# Variants of an antibody Fv against the SurA PpiC domain

The target was the PpiC domain of the chaperone SurA from Methylobacillus flagellatus.

Target sequence: QDEFEVAHILIRAPEESTPEELQKLKAKAEAALKELQSGADFAQVSAGYSDAPNALEGGILGWKASSQLPSLFVDALQALQPGQLSPVLRSPNGYHILKLLN

Starting Fv, with heavy (HC) and light (LC) chains each numbered sequentially: VH: EVQLVQSGAEVKKPGESLKISCKGSGYTFTNHNIGWVRQMPGKGLEWMGIINPDNSLIRYSPSFQGQVTISADKSITTAYLQWSSLKASDTAMYYCARQETDLGTPAYLLWGQGTLVTVSS VL: DIVMTQTPLSSPVTLGQPASISCRSSSSVSSFIFPGGLSWLQQRPGQPPRLLIYEDTKRFSGVPDRFSGSGAGTDFTLKISRVEAEDVGVYYCMQEVALPFTFGGGTKVEIK

Predicted structure:
């Protein structure tokens, strides 16, 4: 698939985070994922959990070409059907949850 | 004309409640988030929180969580900031600002004129 | 929270001379998903803030070309090439890349 319609949640991790701080942030991201898997609305979970600037827009990124996304995201999205959620993903700036919308 | 018009200055006593308003006009109100910013006398700007008036989702700055309530009524294109019990330390100028959203990074372009709130015994 | 530190606190300037204002963030205010999250605002005495620069370096429409923004990552600068009397006021940087959004402490520009 060459393009994805994506929604995204960020739990931000500062570069100087200690292992203990990272463990707490990971637990926060896993709690968000658990709520989503239990049927919570993605937009509500985004507004409550996400540190991204689009948190109040349901975390919507819109349509993104594979070249506009990090390879970590592309790899996760390619494993999903529309409506499905990624696991918690780790990058240098934090923890991420993706939803493939189309 | 695209504008945000805020309610007038308020003089209150500690313990009183207050709700101030920010009316948007000249644009589709539900297409833009509204942020609230505090400026204490002689001090800098402090971001208080933001509301999406289409779905009423809100995010507060941690410093203001539980201290104020942000709300909106899209039927009258108005956002609100309210206190259940004012303190003298709430004395400040309060601005609303409309978030301009592009793909990528938002910015606050459109600002209300400010509402001066004075809380004194 | 991303802390935004501005220097100097006050910048007295002779008319016609340049001014330079620094803003430093505690974490990068850009990412490849949300690039360019730094704005500069001007607040003239008795007025609400006014947008000057957005997305790190882009001058908003109608802002005089004597204002320029530069920088990336954690270090940003606002320059006024020739200060005019109407430039008196307080200048703020603001990051809008991560919630909660945060302002710098402000830099007062005044004529000496």
């Amino acid at each position: 698939q060459d393009e994805f319609e994506v929604a995204h949640i960020l739990i931000r991790a500062p570069e100087e985070s200690t292992p203990e701080e990272l463990q707490k942030l990971k637990a926060k991201a896993e709690a968000a994922l658990k709520e989503l898997q239990s049927g919570a609305d993605f937009a509500q979970v985004s507004a409550g959990y996400s540190d991204a600037p689009n948190a109040l827009e349901g975390g919507i990124l819109g349509w993104k070409a594979s070249s506009q996304l990090p390879s970590l995201f592309v790899d996760a999205l390619q494993a999903l059907q529309p409506g499905q959620l990624s696991p918690v993903l780790r990058s240098p700036n934090g923890y991420h949850i993706l939803k493939l919308l189309n | 004309e695209v504008q945000l018009v805020q309610s007038g200055a308020e003089v209150k006593k500690p313990g009183e409640s207050l709700k101030i308003s920010c009316k948007g006009s000249g644009y589709t109100f539900t297409n833009h988030n509204i942020g609230w910013v505090r400026q204490m006398p002689g001090k800098g700007l402090e971001w208080m929180g933001i509301i999406n008036p289409d779905n009423s989702l809100i995010r507060y700055s941690p410093s203001f969580q539980g201290q104020v309530t942000i709300s909106a009524d899209k039927s009258i294109t108005t956002a609100y900031l309210q206190w259940s019990s004012l303190k003298a330390s709430d004395t400040a100028m309060y601005y609303c600002a409309r978030q301009e959203t592009d793909l990528g990074t938002p910015a606050y372009l459109l600002w209300g004129q400010g509402t001066l709130v004075t809380v004194s015994s | 929270d991303i802390v935004m530190t501005q220097t100097p606190l006050s910048s007295p300037v002779t008319l016609g001379q340049p001014a330079s204002i620094s803003c430093r963030s505690s974490s990068s205010v850009s990412s490849f998903i949300f690039p360019g999250g730094l704005s500069w605002l001007q607040q003239r005495p008795g007025q609400p803030p006014r947008l000057l620069i957005y997305e790190d370096t882009k001058r908003f429409s109608g802002v005089p070309d004597r204002f320029s923004g530069s920088g990336a990552g954690t270090d940003f600068t606002l320059k006024i090439s020739r200060v005019e009397a109407e430039d008196v006021g307080v200048y703020y940087c603001m990051q809008e890349v991560a919630l909660p959004f945060t302002f710098g402490g402000g830099t007062k520009v005044e004529i000496k």

All structures and outcomes here were predicted rather than measured, and real binding may differ.

## HC E100D + LC L99Y

With HC E100D + LC L99Y, affinity for the target was predicted to fall. HC 100 made no stable target contact as either acid. LC Y99, in CDR-L3, kept the leucine's main-chain hydrogen bond and packing with target D51 and extended over A52, P53 and A55. That broader contact did not explain the loss, and the starting Fv remained the working design.

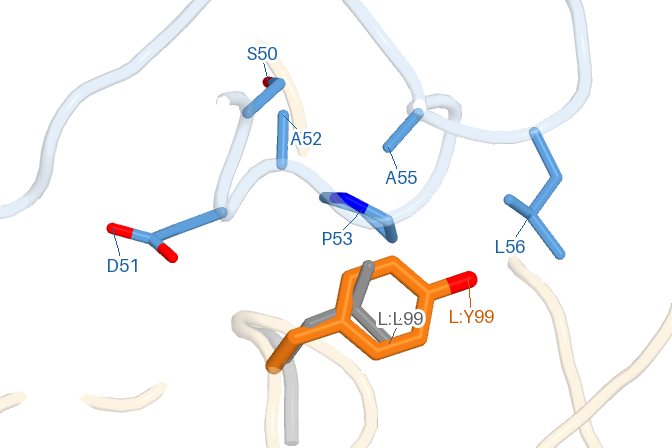
LC L99Y, with the old side chain gray, the new one orange and target S50, D51, A52, P53, A55 and L56 blue. Dashes in these pictures mark polar contacts in a single prediction; the text follows the consensus of the predictions, so the two can differ.

## LC L99Y

On its own, LC L99Y slightly destabilized the modelled complex and was dropped. The tyrosine again spread beyond target D51, while target L56 lost contact with HC I50 and gained a backbone hydrogen bond to HC N55. The milder penalty suggested that HC E100D had contributed to the previous loss, perhaps through the shape of CDR-H3.

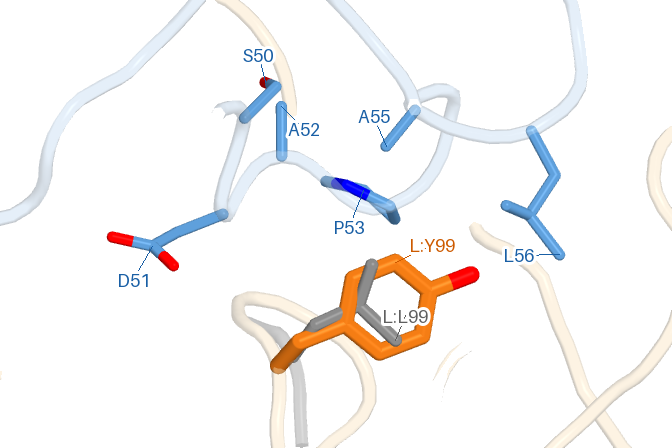
LC L99Y beside target D51, A52, P53 and A55.

## HC N52F

Predicted affinity after HC N52F stood below that of the working design. This CDR-H2 asparagine had rested against target L56 and hydrogen-bonded to its backbone. Phenylalanine reached target L56 and E57 but could not supply that bond. The hydrogen bond from HC N33 to target E57 and the salt bridge from HC R59 to target D51 also disappeared. The ring probably disturbed a polar network, and HC N52 was retained.

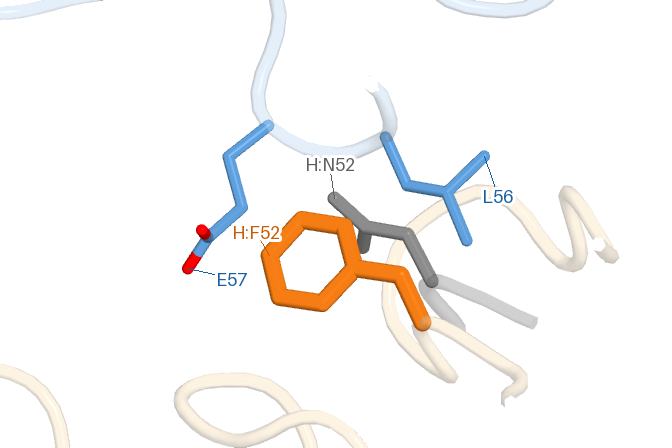
HC N52F with target L56 and E57.

## HC I51M

The next mutant, HC I51M, was predicted to bind about as tightly as the working design. Isoleucine and methionine both only grazed target L56, so exchanging one hydrophobic side chain for another presumably mattered little to the interface. The isoleucine stayed.

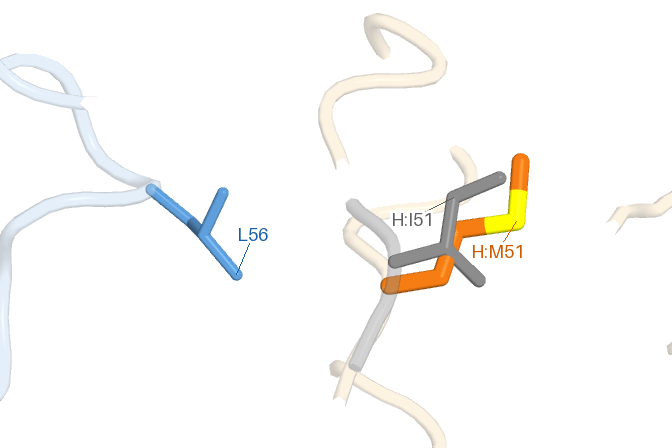
HC I51M near target L56.

## LC F32P

With LC F32P, affinity was expected to stay about where it was. Proline lay against target P70, as the CDR-L1 phenylalanine had. A small nonpolar ring apparently sufficed for that limited contact in this background. The change was not kept.

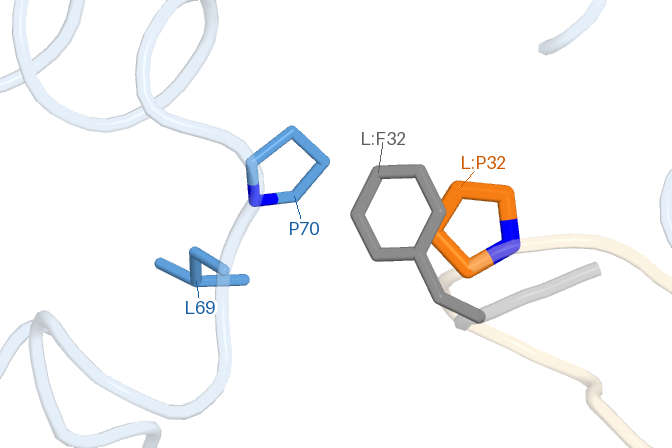
LC F32P beside target L69 and P70.

## HC Q99D + LC T57S

HC Q99D + LC T57S left the computed stability of the complex essentially unchanged. HC Q99 had brushed target E57, and the shorter aspartate made no lasting contact. LC 57, in CDR-L2, engaged the target as neither threonine nor serine. Both positions seemed peripheral, and neither change was carried forward.

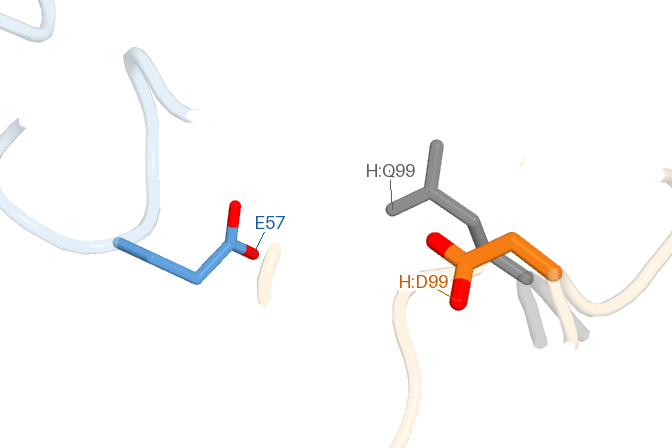
HC Q99D near target E57.

## HC L57F

After HC L57F, predicted affinity stood above that of the working design. The CDR-H2 leucine had rested on A47 in a target helix. Phenylalanine covered A43, Q44 and A47 of that helix and reached L56 in the nearby target loop, while HC R59 gained a hydrogen bond to the target A47 backbone. The broad, flat ring probably spanned helix and loop better than leucine could. This mutant became the working design.

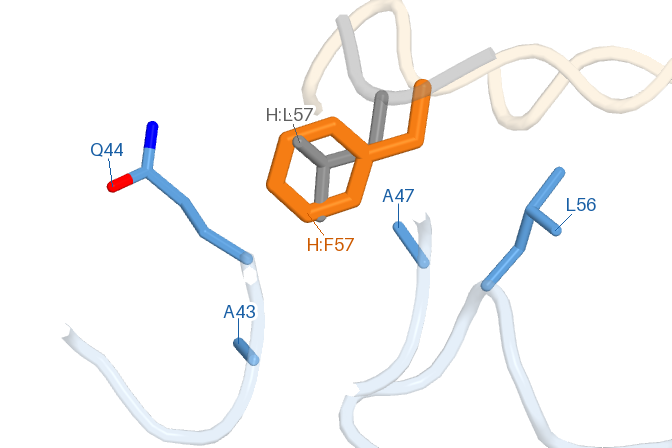
HC L57F with target A43, Q44, A47 and L56.

## HC N55F

HC N55F gave a binder modelled as roughly as tight as the working design. The asparagine had made only glancing contact with target L56, and the phenylalanine found no consistent partner. A ring with nothing to lie against evidently added little, so HC N55 stayed.

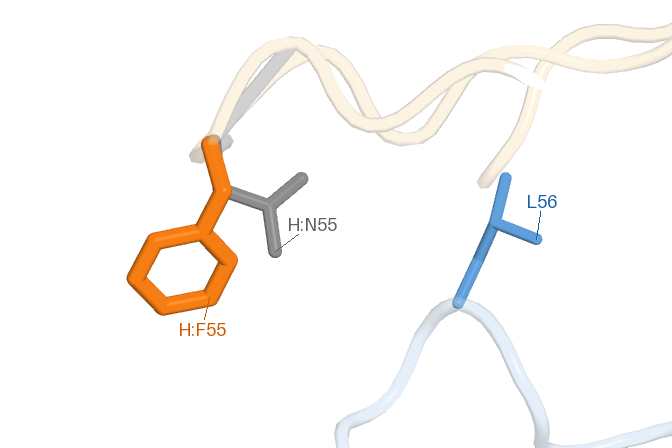
HC N55F near target L56.

## LC S31G + LC L99N

With LC S31G + LC L99N, affinity was predicted to drop sharply. LC 31 had no stable contact before or after. LC N99 kept the leucine's interactions with target D51 and added a hydrogen bond to the A52 backbone. Elsewhere, HC F57 left target L56, HC R59 lost its salt bridge to target D51, and LC S27 switched its hydrogen bond from target R12 to E15.

Glycine may have loosened CDR-L1, or the polar asparagine may have been costly to bury, but the two effects could not be separated. Both changes were discarded.

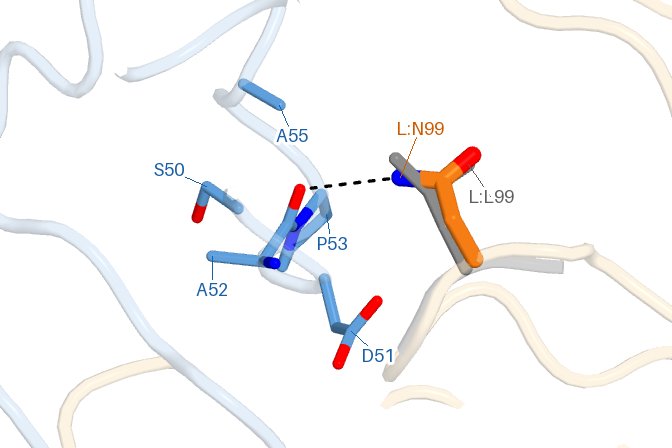
LC L99N beside target S50, D51, A52, P53 and A55.

## HC I51V + HC R59Y

HC I51V + HC R59Y destabilized the predicted complex and was set aside. HC R59 had hydrogen-bonded to the backbone of target A47 and S50 and paired with the D51 carboxylate, whereas tyrosine merely skimmed target D51 and L56. HC 51 remained at the margin of target L56. Losing the arginine's charge and hydrogen-bond donors was the likelier cause, although no mutant isolated it.

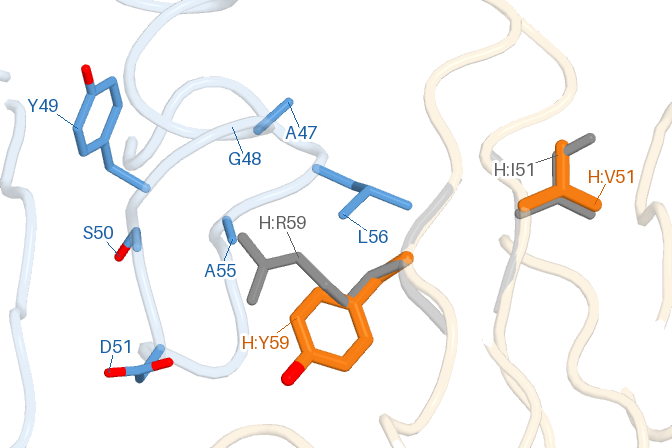
HC I51V + HC R59Y with target residues including A47, S50, D51 and L56.

## LC V97Y

Computed affinity after LC V97Y exceeded that of the working design. The CDR-L3 valine had made only marginal contact with target D51, A52 and P53. Tyrosine hydrogen-bonded to target N93 in a different loop, with no other contacts gained or lost. Its length probably delivered a hydroxyl to a polar partner beyond the reach of valine. The change joined HC L57F in the working design.

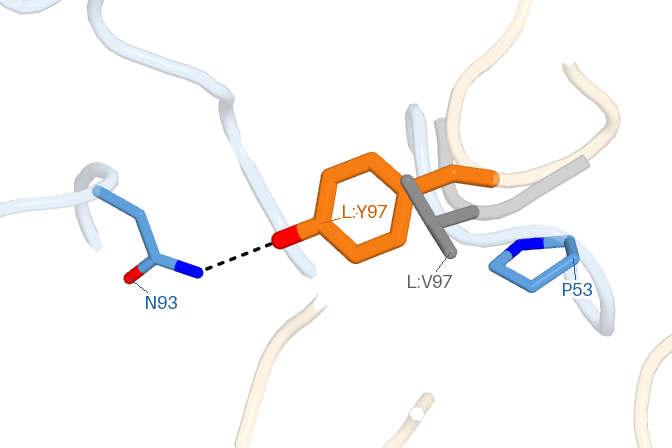
LC V97Y with target P53 and N93.

## LC F32L + LC L99Y

The mutant carrying LC F32L + LC L99Y was expected to bind about as tightly as the working design. LC L32 preserved the phenylalanine's contacts with target Q68, L69 and P70. LC Y99 again added target A52, P53 and A55, but LC Y97 lost its bond to target N93. Gains and losses may have cancelled, and neither change was adopted here.

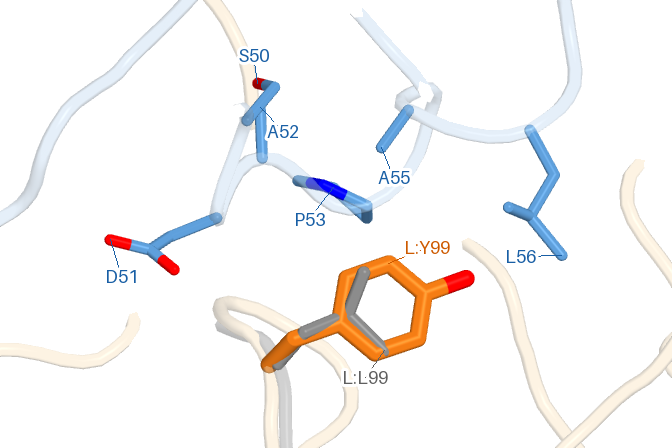
LC L99Y alongside target D51, A52, P53 and A55.

## HC D54K + LC L99Y

With HC D54K + LC L99Y, affinity was predicted to rise slightly. HC 54 had no persistent target contact as aspartate or lysine. LC Y99 widened its contact from target D51 to A52, P53 and A55, while LC F101 came away from P53. The charge reversal might have suited the acidic target loop bearing D51 and E57 at a distance, though the contacts did not establish this. Both changes entered the working design.

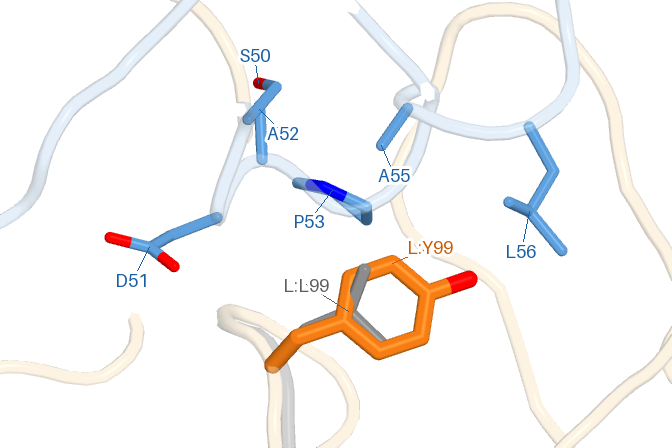
LC L99Y with target loop residues including D51, P53 and L56.

## LC Y99L

The reversion LC Y99L left the modelled complex about as stable as before. Leucine kept the main-chain bond to target D51 but gave up A52, P53 and A55. In exchange, LC F101 returned to target P53 and HC R59 formed its salt bridge with target D51. The near tie hinted that HC D54K had supplied the preceding small gain. The working design kept LC Y99.

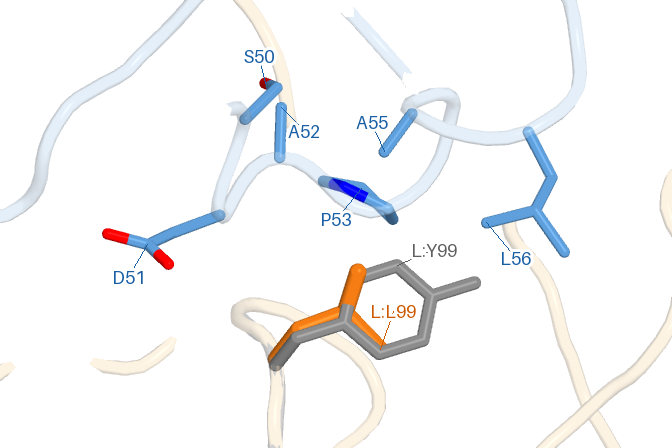
LC Y99L beside target D51, A52, P53 and A55.

## LC S31T

Predicted affinity after LC S31T stood about level with that of the working design. Serine and threonine each just brushed target N93, so the extra methyl group apparently had little to engage. The serine was retained.

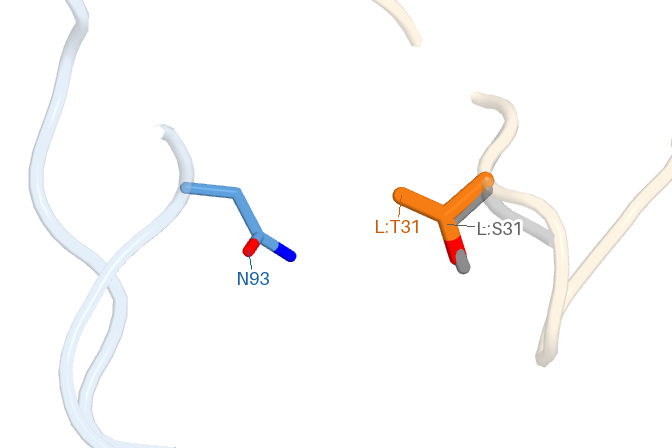
LC S31T near target N93.

## LC F32P + LC Y99L

LC F32P + LC Y99L produced a binder predicted to be looser than the working design, and it was not kept. LC F32 by now lay along target S67, Q68, L69 and P70, of which proline held only P70. LC L99 again drew back to target D51.

Because LC Y99L alone had been neutral, the proline was implicated, at least in this pairing. It had probably been tolerated earlier because the phenylalanine then rested only on target P70 and had less to lose.

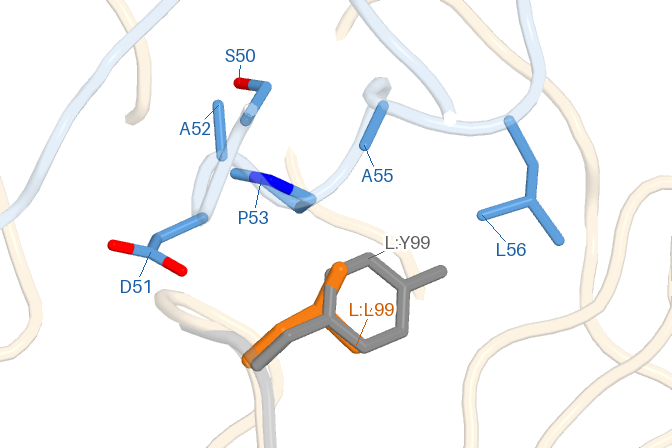
LC Y99L with target S50, D51, A52, P53, A55 and L56.

## HC D54K + HC L57F + LC V97Y + LC L99Y

The best design overall carried these four changes. It was predicted to bind far better than the starting Fv, with a confidently modelled interface.

Final sequence: VH: EVQLVQSGAEVKKPGESLKISCKGSGYTFTNHNIGWVRQMPGKGLEWMGIINPKNSFIRYSPSFQGQVTISADKSITTAYLQWSSLKASDTAMYYCARQETDLGTPAYLLWGQGTLVTVSS VL: DIVMTQTPLSSPVTLGQPASISCRSSSSVSSFIFPGGLSWLQQRPGQPPRLLIYEDTKRFSGVPDRFSGSGAGTDFTLKISRVEAEDVGVYYCMQEYAYPFTFGGGTKVEIK

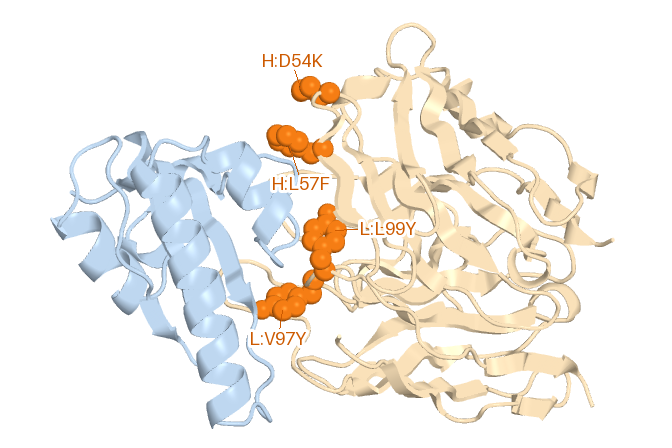
The whole final complex, with the target pale blue, the binder pale orange and the side chains that differ from the start as orange spheres.

## What this target wanted from a binder

The predictions most clearly favored an aromatic ring at HC 57, spanning the target's A43 to A47 helical surface and L56, and a long hydrogen-bonding side chain, tyrosine, at LC 97 to reach target N93. Lysine at HC 54 was a smaller and less certain preference.

Around the target loop from S50 to E57, the models favored polar partners: asparagine at HC 52 for the L56 backbone and probably arginine at HC 59 for the A47 and S50 backbone. The arginine's salt bridge appeared dispensable, since the final design lacked it. LC 99 bonded to target D51 through its main chain and accepted leucine or tyrosine, while LC 32 suited a sizeable hydrophobic residue along target Q68 to P70. LC I33 and F34 added nonpolar contact around target L61, and HC N33 bonded to target E57, though these positions were never varied.

The predictions argued against a bulky ring at HC 52 and, less directly, against tyrosine at HC 59, aspartate at HC 100 and proline at LC 32 once that contact had broadened. They most strongly disfavored glycine at LC 31 combined with asparagine at LC 99.